Biochemist: What is the target, and where does the binder sit?

Structural biologist: It is an acyl-CoA thioester hydrolase from Aquamicrobium. The site is the edge of a beta strand, with neighbouring loops and helices. All structures and binding changes here are computed by a prediction model rather than measured.

Biochemist: The target sequence is: MEKRSATFHAPPEAHDPAGSWPKPGGMVFCHRLRVRFSEVDAQKVVFFGNYFTYFDVALTEFSRAHGIRSLLPQDHEFHVVHASTDYVRPIRHDEEIDVAIQPERVGTSSITFRTVISGSSRQDVRARGLIVWVLTDQSSGRGAPLPQPIRQALPASHPAPEQSSEGAGREVRT

The starting minibinder, of 63 residues, is: MTEFEIAKKIAKIAKKKNATLYINSDDTWTFYPTDEDGNEIEEGEFKLPKKDGEEFIKEEEEK

Modelled complex:
Amino acid sequence: MEKRSATFHAPPEAHDPAGSWPKPGGMVFCHRLRVRFSEVDAQKVVFFGNYFTYFDVALTEFSRAHGIRSLLPQDHEFHVVHASTDYVRPIRHDEEIDVAIQPERVGTSSITFRTVISGSSRQDVRARGLIVWVLTDQSSGRGAPLPQPIRQALPASHPAPEQSSEGAGREVRT
Amino acid sequence: MTEFEIAKKIAKIAKKKNATLYINSDDTWTFYPTDEDGNEIEEGEFKLPKKDGEEFIKEEEEK
Repeated sequence: MEKRSATFHAPPEAHDPAGSWPKPGGMVFCHRLRVRFSEVDAQKVVFFGNYFTYFDVALTEFSRAHGIRSLLPQDHEFHVVHASTDYVRPIRHDEEIDVAIQPERVGTSSITFRTVISGSSRQDVRARGLIVWVLTDQSSGRGAPLPQPIRQALPASHPAPEQSSEGAGREVRT
Repeated sequence: MTEFEIAKKIAKIAKKKNATLYINSDDTWTFYPTDEDGNEIEEGEFKLPKKDGEEFIKEEEEK
């Protein structure tokens, strides 16, 4: 029931004009892992919640590679205050996936990471997400400023302080 | 130089070359050149073992 000239089968977000991944001149950390049987659900694909475990694993490896813990003041820890993802294509048992993260924004006490999971090539995108860390003084429970060495290791790849709506020409739904 | 300082200089070189720096968990870096629209230019991909980082920095700084 078709007859058509051109058929576009790839999602339009493969090209993101408002925020291309990754930004030139930035750093992206990439951790490769193999999907284990226990991570898939009854439909033989990775359970949607385990994508956040993959993000956490990549962030843990990032912290290890950069010695982040040794750069923190005593009794300070990062806490996740936001985690979101868009699911592009399913991931199956025994695939090798690349879990890539890039600091998008570095605030006073926070770091916003953009994340992308890809399969057999960088064009084989499986998920795109955001994770926000806040450095917290465990003794007070309050947010704390990022130490300078961490700030120097994490140049912001996106300078805008707040989310821009200008490219959308957005109508307000109310 | 510390590992952190080497990585920072490598990142500056990548920025100067208009390339994204991938820091891979297999102890390599990958330089991915991009066009003005942010699309990766695969033919310009260049992979560098971390152990070669200081030598690469010297070569780039000497130009």

How do they meet?

Structural biologist: The binder's first strand pairs with that edge, forming backbone hydrogen bonds to target residues including V28 and C30. Its first helix rests against the target's G25, M27, Q152 and A153.

Biochemist: That design is our first baseline. In its helix, F4 lies against target Q152 and A153, and K8 grazes Q152. Does F4->L/K8->N retain less predicted affinity?

Structural biologist: No, it retains about the same, so the baseline stays. Neither new residue keeps a steady contact, which suggests the old ones contribute little.

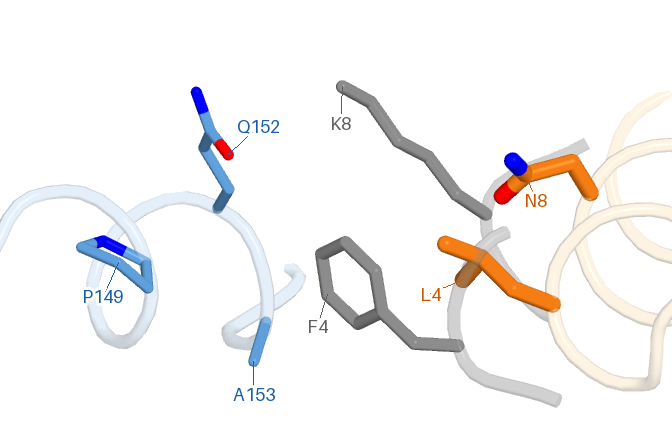
F4->L/K8->N near target P149, Q152 and A153, with old side chains gray, new ones orange and target residues blue. The close-ups each come from a single predicted structure, whose polar contacts are dashed; the description keeps to bonds found in a majority of the models.

Biochemist: Binder loop residue N18 brushes target P24, A19 in the strand bonds to target G25 through its backbone, and N39 has no steady partner. If I introduce N18->D/A19->I/N39->D, does predicted binding go down?

Structural biologist: Yes, it drops, and the binder cannot be placed reliably. Added bulk or negative charge might be responsible, but no contacts are available to explain it.

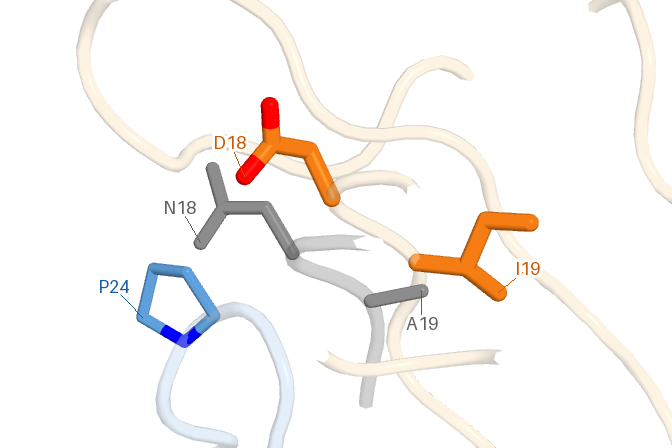
A19->I and N18->D beside target P24.

Biochemist: Binder I23 touches target M27 and F29 and pairs with V28 and C30, while F4 meets Q152 and A153. Tell me plainly whether F4->L/I23->V helps or harms modelled binding.

Structural biologist: It helps, and this candidate becomes the baseline. V23 keeps the same partners, and L4 has no steady contact. Valine suits a strand and may fit more easily, but the contacts don't explain the gain.

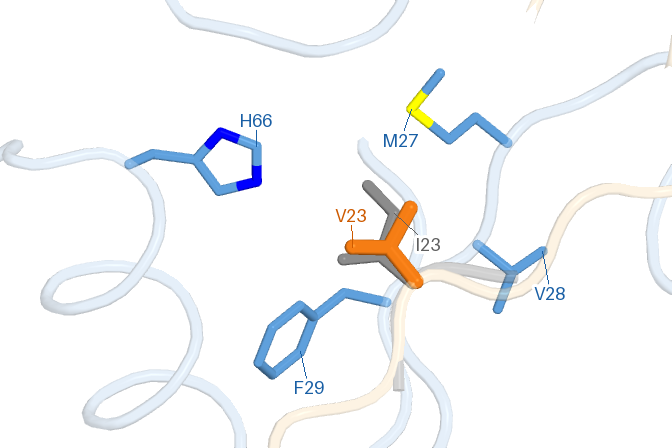
I23->V among target M27, V28, F29 and H66.

Biochemist: At the binder strand's end, N24 skims target C30 and R122. S25, just beyond, touches F29 and hydrogen-bonds to C30 and H31. Would N24->M/S25->V be expected to raise or lower binding?

Structural biologist: Lower it, most likely by a lot. No dependable arrangement emerges. Valine lacks serine's hydroxyl and may crowd this spot, though the methionine could share the blame.

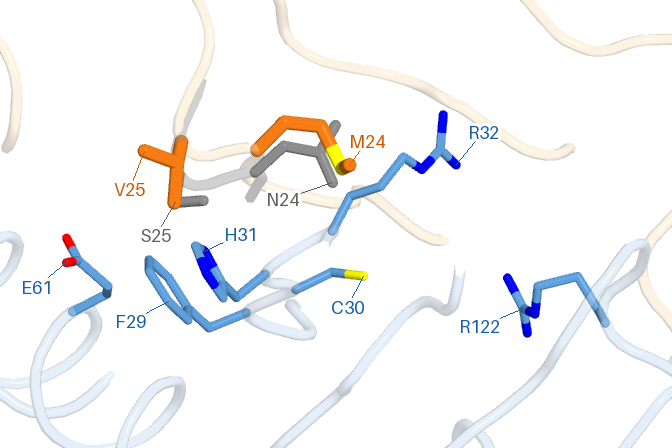
S25->V and N24->M near target F29, C30, H31 and R122.

Biochemist: Binder V23 covers target M27 and F29, S25 bonds to C30 and H31, and loop residue E40 grazes P22 and R122. Compare V23->N/S25->G/E40->F with the baseline: which is predicted to bind more tightly?

Structural biologist: The baseline, by far. The candidate's placement is uncertain. Plausibly, asparagine is too polar for that hydrophobic patch and glycine loosens the strand's end, but the substitutions can't be separated.

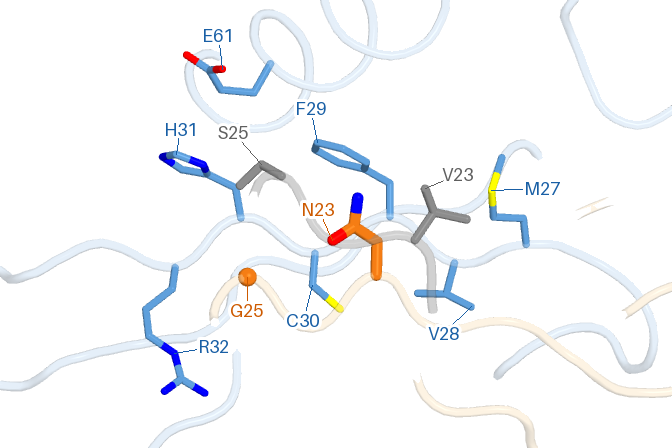
V23->N and S25->G along target M27, F29, C30 and H31.

Biochemist: In the binder's strand, Y22 rests on target P22, V28 and R122, with E40 lightly touching P22 and R122. Does Y22->F/E40->K hurt binding?

Structural biologist: No, predicted binding is essentially unchanged, and neither substitution is kept. F22 holds the same partners and adds target W21, while K40 brushes Q123. The ring seems to matter more than its hydroxyl.

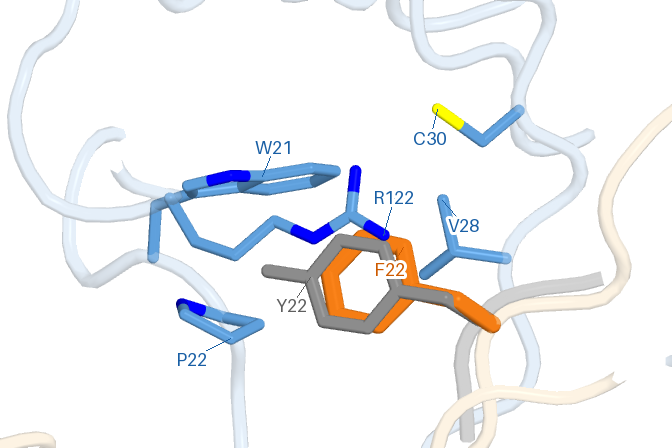
Y22->F near target W21, P22, V28 and R122, with the old binder laid onto the new pose.

Biochemist: A11 in the binder's helix only just reaches target M27, and E3 and G44 have no steady contacts. Does E3->D/A11->N/G44->K retain less predicted affinity than the baseline?

Structural biologist: No, it holds more, and all three carry forward. N11 lies against M27 and hydrogen-bonds to the backbone of target G25. The binder shifts: its K15 meets G25 and its E42 reaches S121 and R122, although L21 loses a backbone bond to G26. An amide satisfying a loop's backbone is a plausible cause, since D3 and K44 make no steady contact, but it isn't isolated.

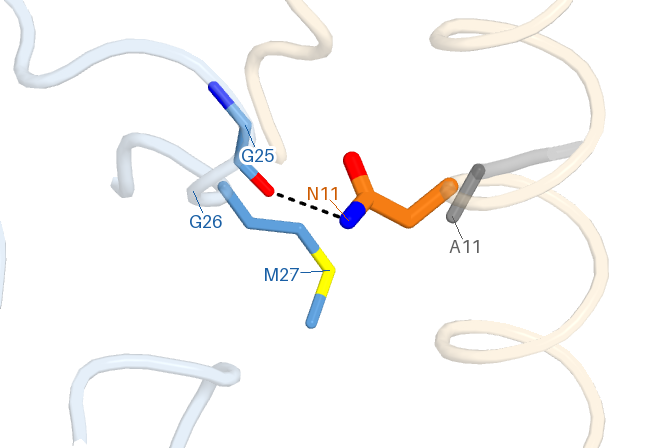
A11->N beside target G25, G26 and M27.

Biochemist: Binder L4 now touches target A153, while K17, at the helix's far end, has no steady partner. If I introduce L4->W/K17->V, does predicted binding go down?

Structural biologist: Yes, sharply, and the complex has no trustworthy arrangement. Tryptophan may be too large here, or valine, a poor helix former, may disturb the fold.

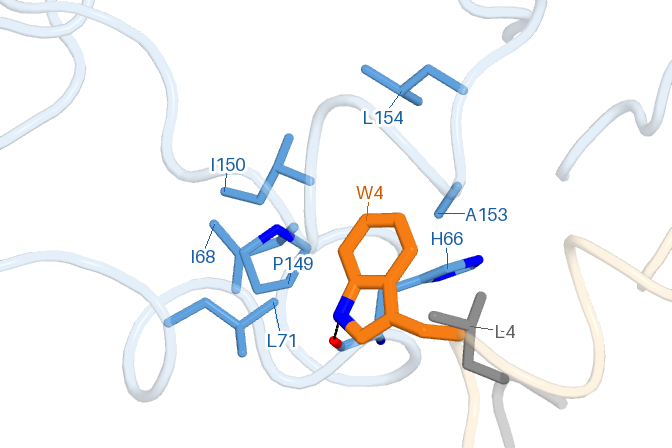
L4->W near target H66, L71, I150 and A153.

Biochemist: Binder N11 bonds to target G25 and touches M27, and K15 leans on G25. Does N11->F/K15->R help or harm modelled binding?

Structural biologist: It harms it greatly. F11 spreads over target G25, G26, M27 and P155, but the hydrogen bond is gone, and R15 scarcely reaches G25. Broader contact apparently cannot make up for those losses.

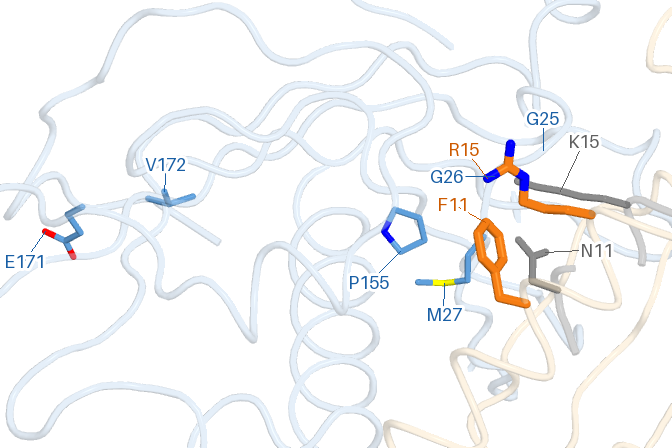
N11->F/K15->R near target G25, G26, M27 and P155.

Biochemist: N11->L/A19->V replaces that same G25-bonded asparagine, along with binder A19, which now lacks a steady contact. Would you expect it to raise or lower binding?

Structural biologist: Lower it, and substantially. L11 still touches target M27, and V19 gains a backbone bond to G25. Leucine is close to asparagine in size, so the missing polar group is a likely cause, though valine may contribute.

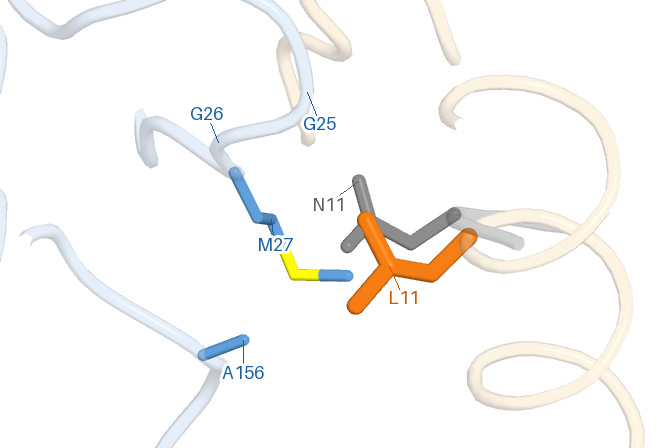
N11->L beside target G25, G26 and M27.

Biochemist: Binder L21 touches target M27 and pairs with V28, while N11 and K15 both meet G25. Which is predicted to bind more tightly, N11->L/K15->L/L21->V or the baseline?

Structural biologist: The baseline, by a wide margin. In a shifted pose, L11 covers target G25, G26 and M27, L15 and V21 keep the old contacts, and binder E40 gains a salt bridge to R122. Again, nonpolar contact seems a poor replacement for the amide's bond.

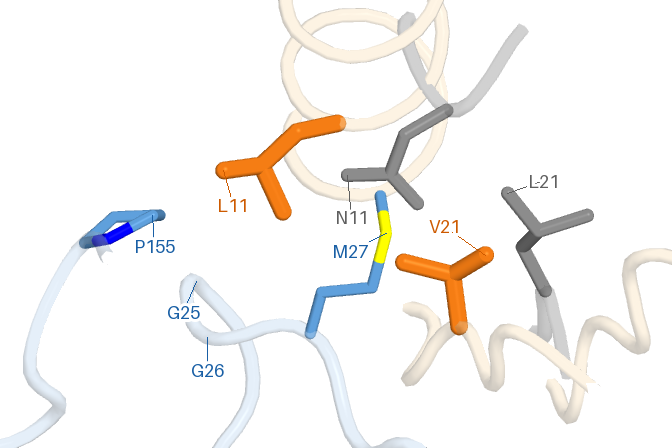
N11->L and L21->V near target G25, G26, M27 and P155.

Biochemist: Binder K15 rests on target G25, and loop residue T34 has no regular partner. Does K15->F/T34->E hurt binding?

Structural biologist: No, the prediction is essentially unchanged, so the baseline stands. F15 still meets G25, while binder E42 loses target S121 and R122. Position 15 apparently doesn't require a charge.

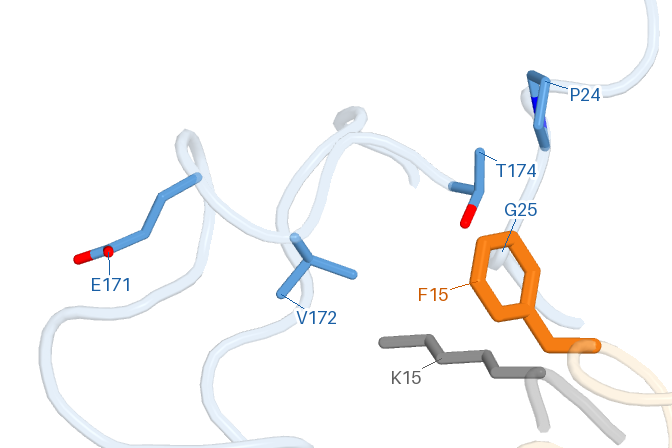
K15->F near target P24 and G25.

Biochemist: Binder K8 now hydrogen-bonds to the backbone of target Q152, and E55, in the second helix, makes no steady contact. Does K8->S/E55->K retain less predicted affinity?

Structural biologist: No, it holds more and becomes the baseline. S8 sits against target A153, binder D3 reaches H66, and L4 gains H66 and L71, though E42 loses S121 and its bond to R122's backbone. A smaller residue may let the helix settle closer. K55 has no steady partner, but its charge could also matter.

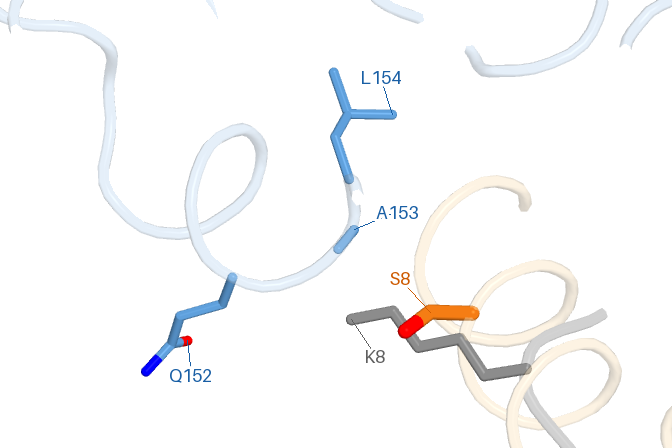
K8->S beside target Q152, A153 and L154.

Biochemist: Binder L4 now nestles among target H66, L71, I150 and A153, and L21 still meets M27 and V28. If I introduce L4->V/L21->A, does predicted binding go down?

Structural biologist: Yes, it drops. V4 keeps only H66 and A153, and A21 merely skims G26 and V28. Binder N11 also loses its bond to G25. Both replacements are probably too short to fill their spaces.

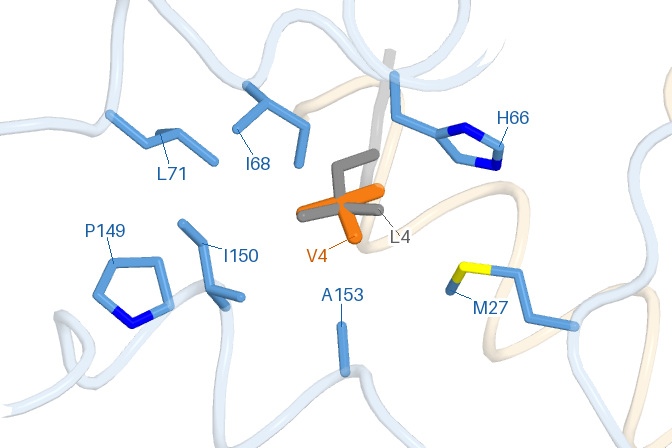
L4->V among target H66, L71, I150 and A153.

Biochemist: With binder L4 in that pocket and S8 against target A153, would L4->Y/S8->I be expected to raise or lower binding?

Structural biologist: Lower it, most likely. Y4 hydrogen-bonds to the backbone of target Q152 and A153 but gives up H66, L71 and I150, and I8 meets P155. Binder D3 and V23 lose H66 too, suggesting that the added bulk displaces the helix.

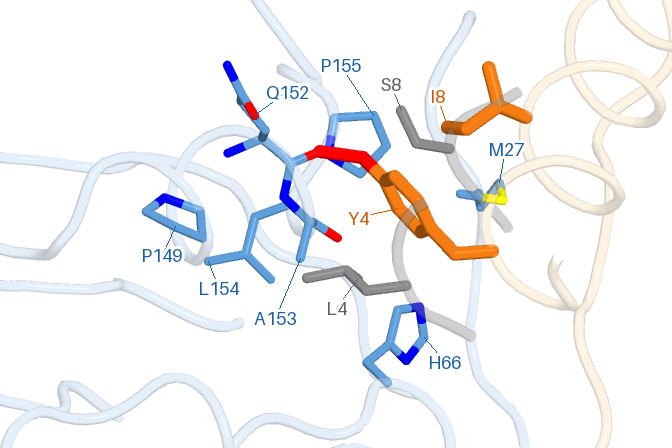
L4->Y/S8->I near target H66, Q152, A153 and P155.

Biochemist: L4->I/N11->A changes the binder's pocket leucine and the asparagine bonded to target G25. Which is modelled to bind more tightly, this candidate or the baseline?

Structural biologist: The baseline, by a long way. I4 keeps target H66, L71 and A153 but misses I150. A11 has no steady contact, and binder K15 leaves G25. With the pocket mostly occupied, losing asparagine looks the likelier cause.

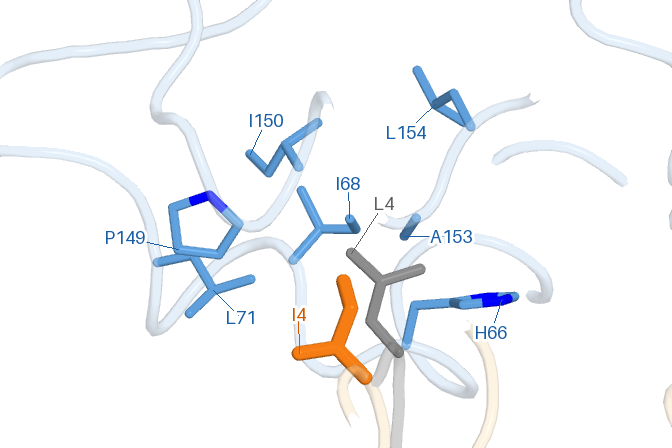
L4->I among target H66, L71, I150 and A153.

Biochemist: Starting from those same pocket and G25 contacts, does L4->F/N11->Q hurt binding?

Structural biologist: Yes, it hurts predicted binding severely. F4 touches only target A153, and Q11 meets M27 and P155 without bonding to G25. The ring may not fit the pocket, and the longer amide may overshoot its partner.

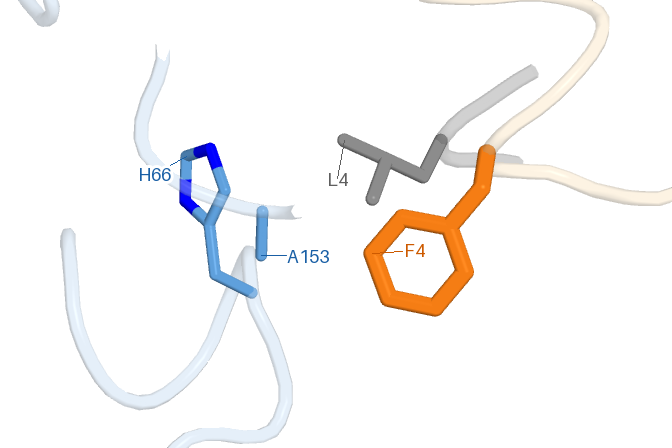
L4->F near target H66 and A153, with the old binder laid onto the new pose.

Biochemist: Which design comes out best overall?

Structural biologist: The one carrying E3->D/F4->L/K8->S/A11->N/I23->V/G44->K/E55->K. It is predicted to bind far better than the start, with a confidently modelled interface.

Its sequence is: MTDLEIASKINKIAKKKNATLYVNSDDTWTFYPTDEDGNEIEEKEFKLPKKDGEKFIKEEEEK

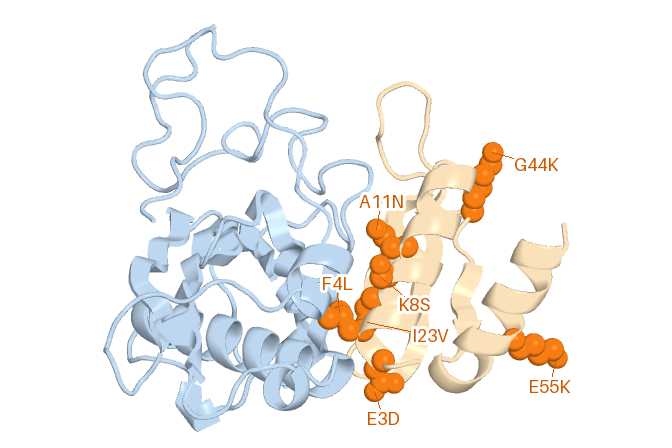
The final complex, with the target pale blue, the binder pale orange and side chains that differ from the start as orange spheres.

Biochemist: So what does this target want from a binder?

Structural biologist: The predictions favor a strand paired with target V28 and C30, with binder L21 and V23 covering the hydrophobic patch at M27 and F29. They favor a small polar serine at binder position 25, bonded to target H31, and accept either tyrosine or phenylalanine at 22. Binder E40 and E42 form salt bridges with target R122, though contacts there seem less decisive.

On the binder's helix, they favor leucine at 4 to fill the pocket of target H66, L71, I150 and A153, a small residue at 8, and asparagine at 11 to bond with target G25. Because substitutions come in groups, each preference is an inference. The candidates to avoid, by these predictions, put aromatic or shorter side chains in that pocket, trim L21, strip S25 of its hydroxyl or, most consistently, replace N11.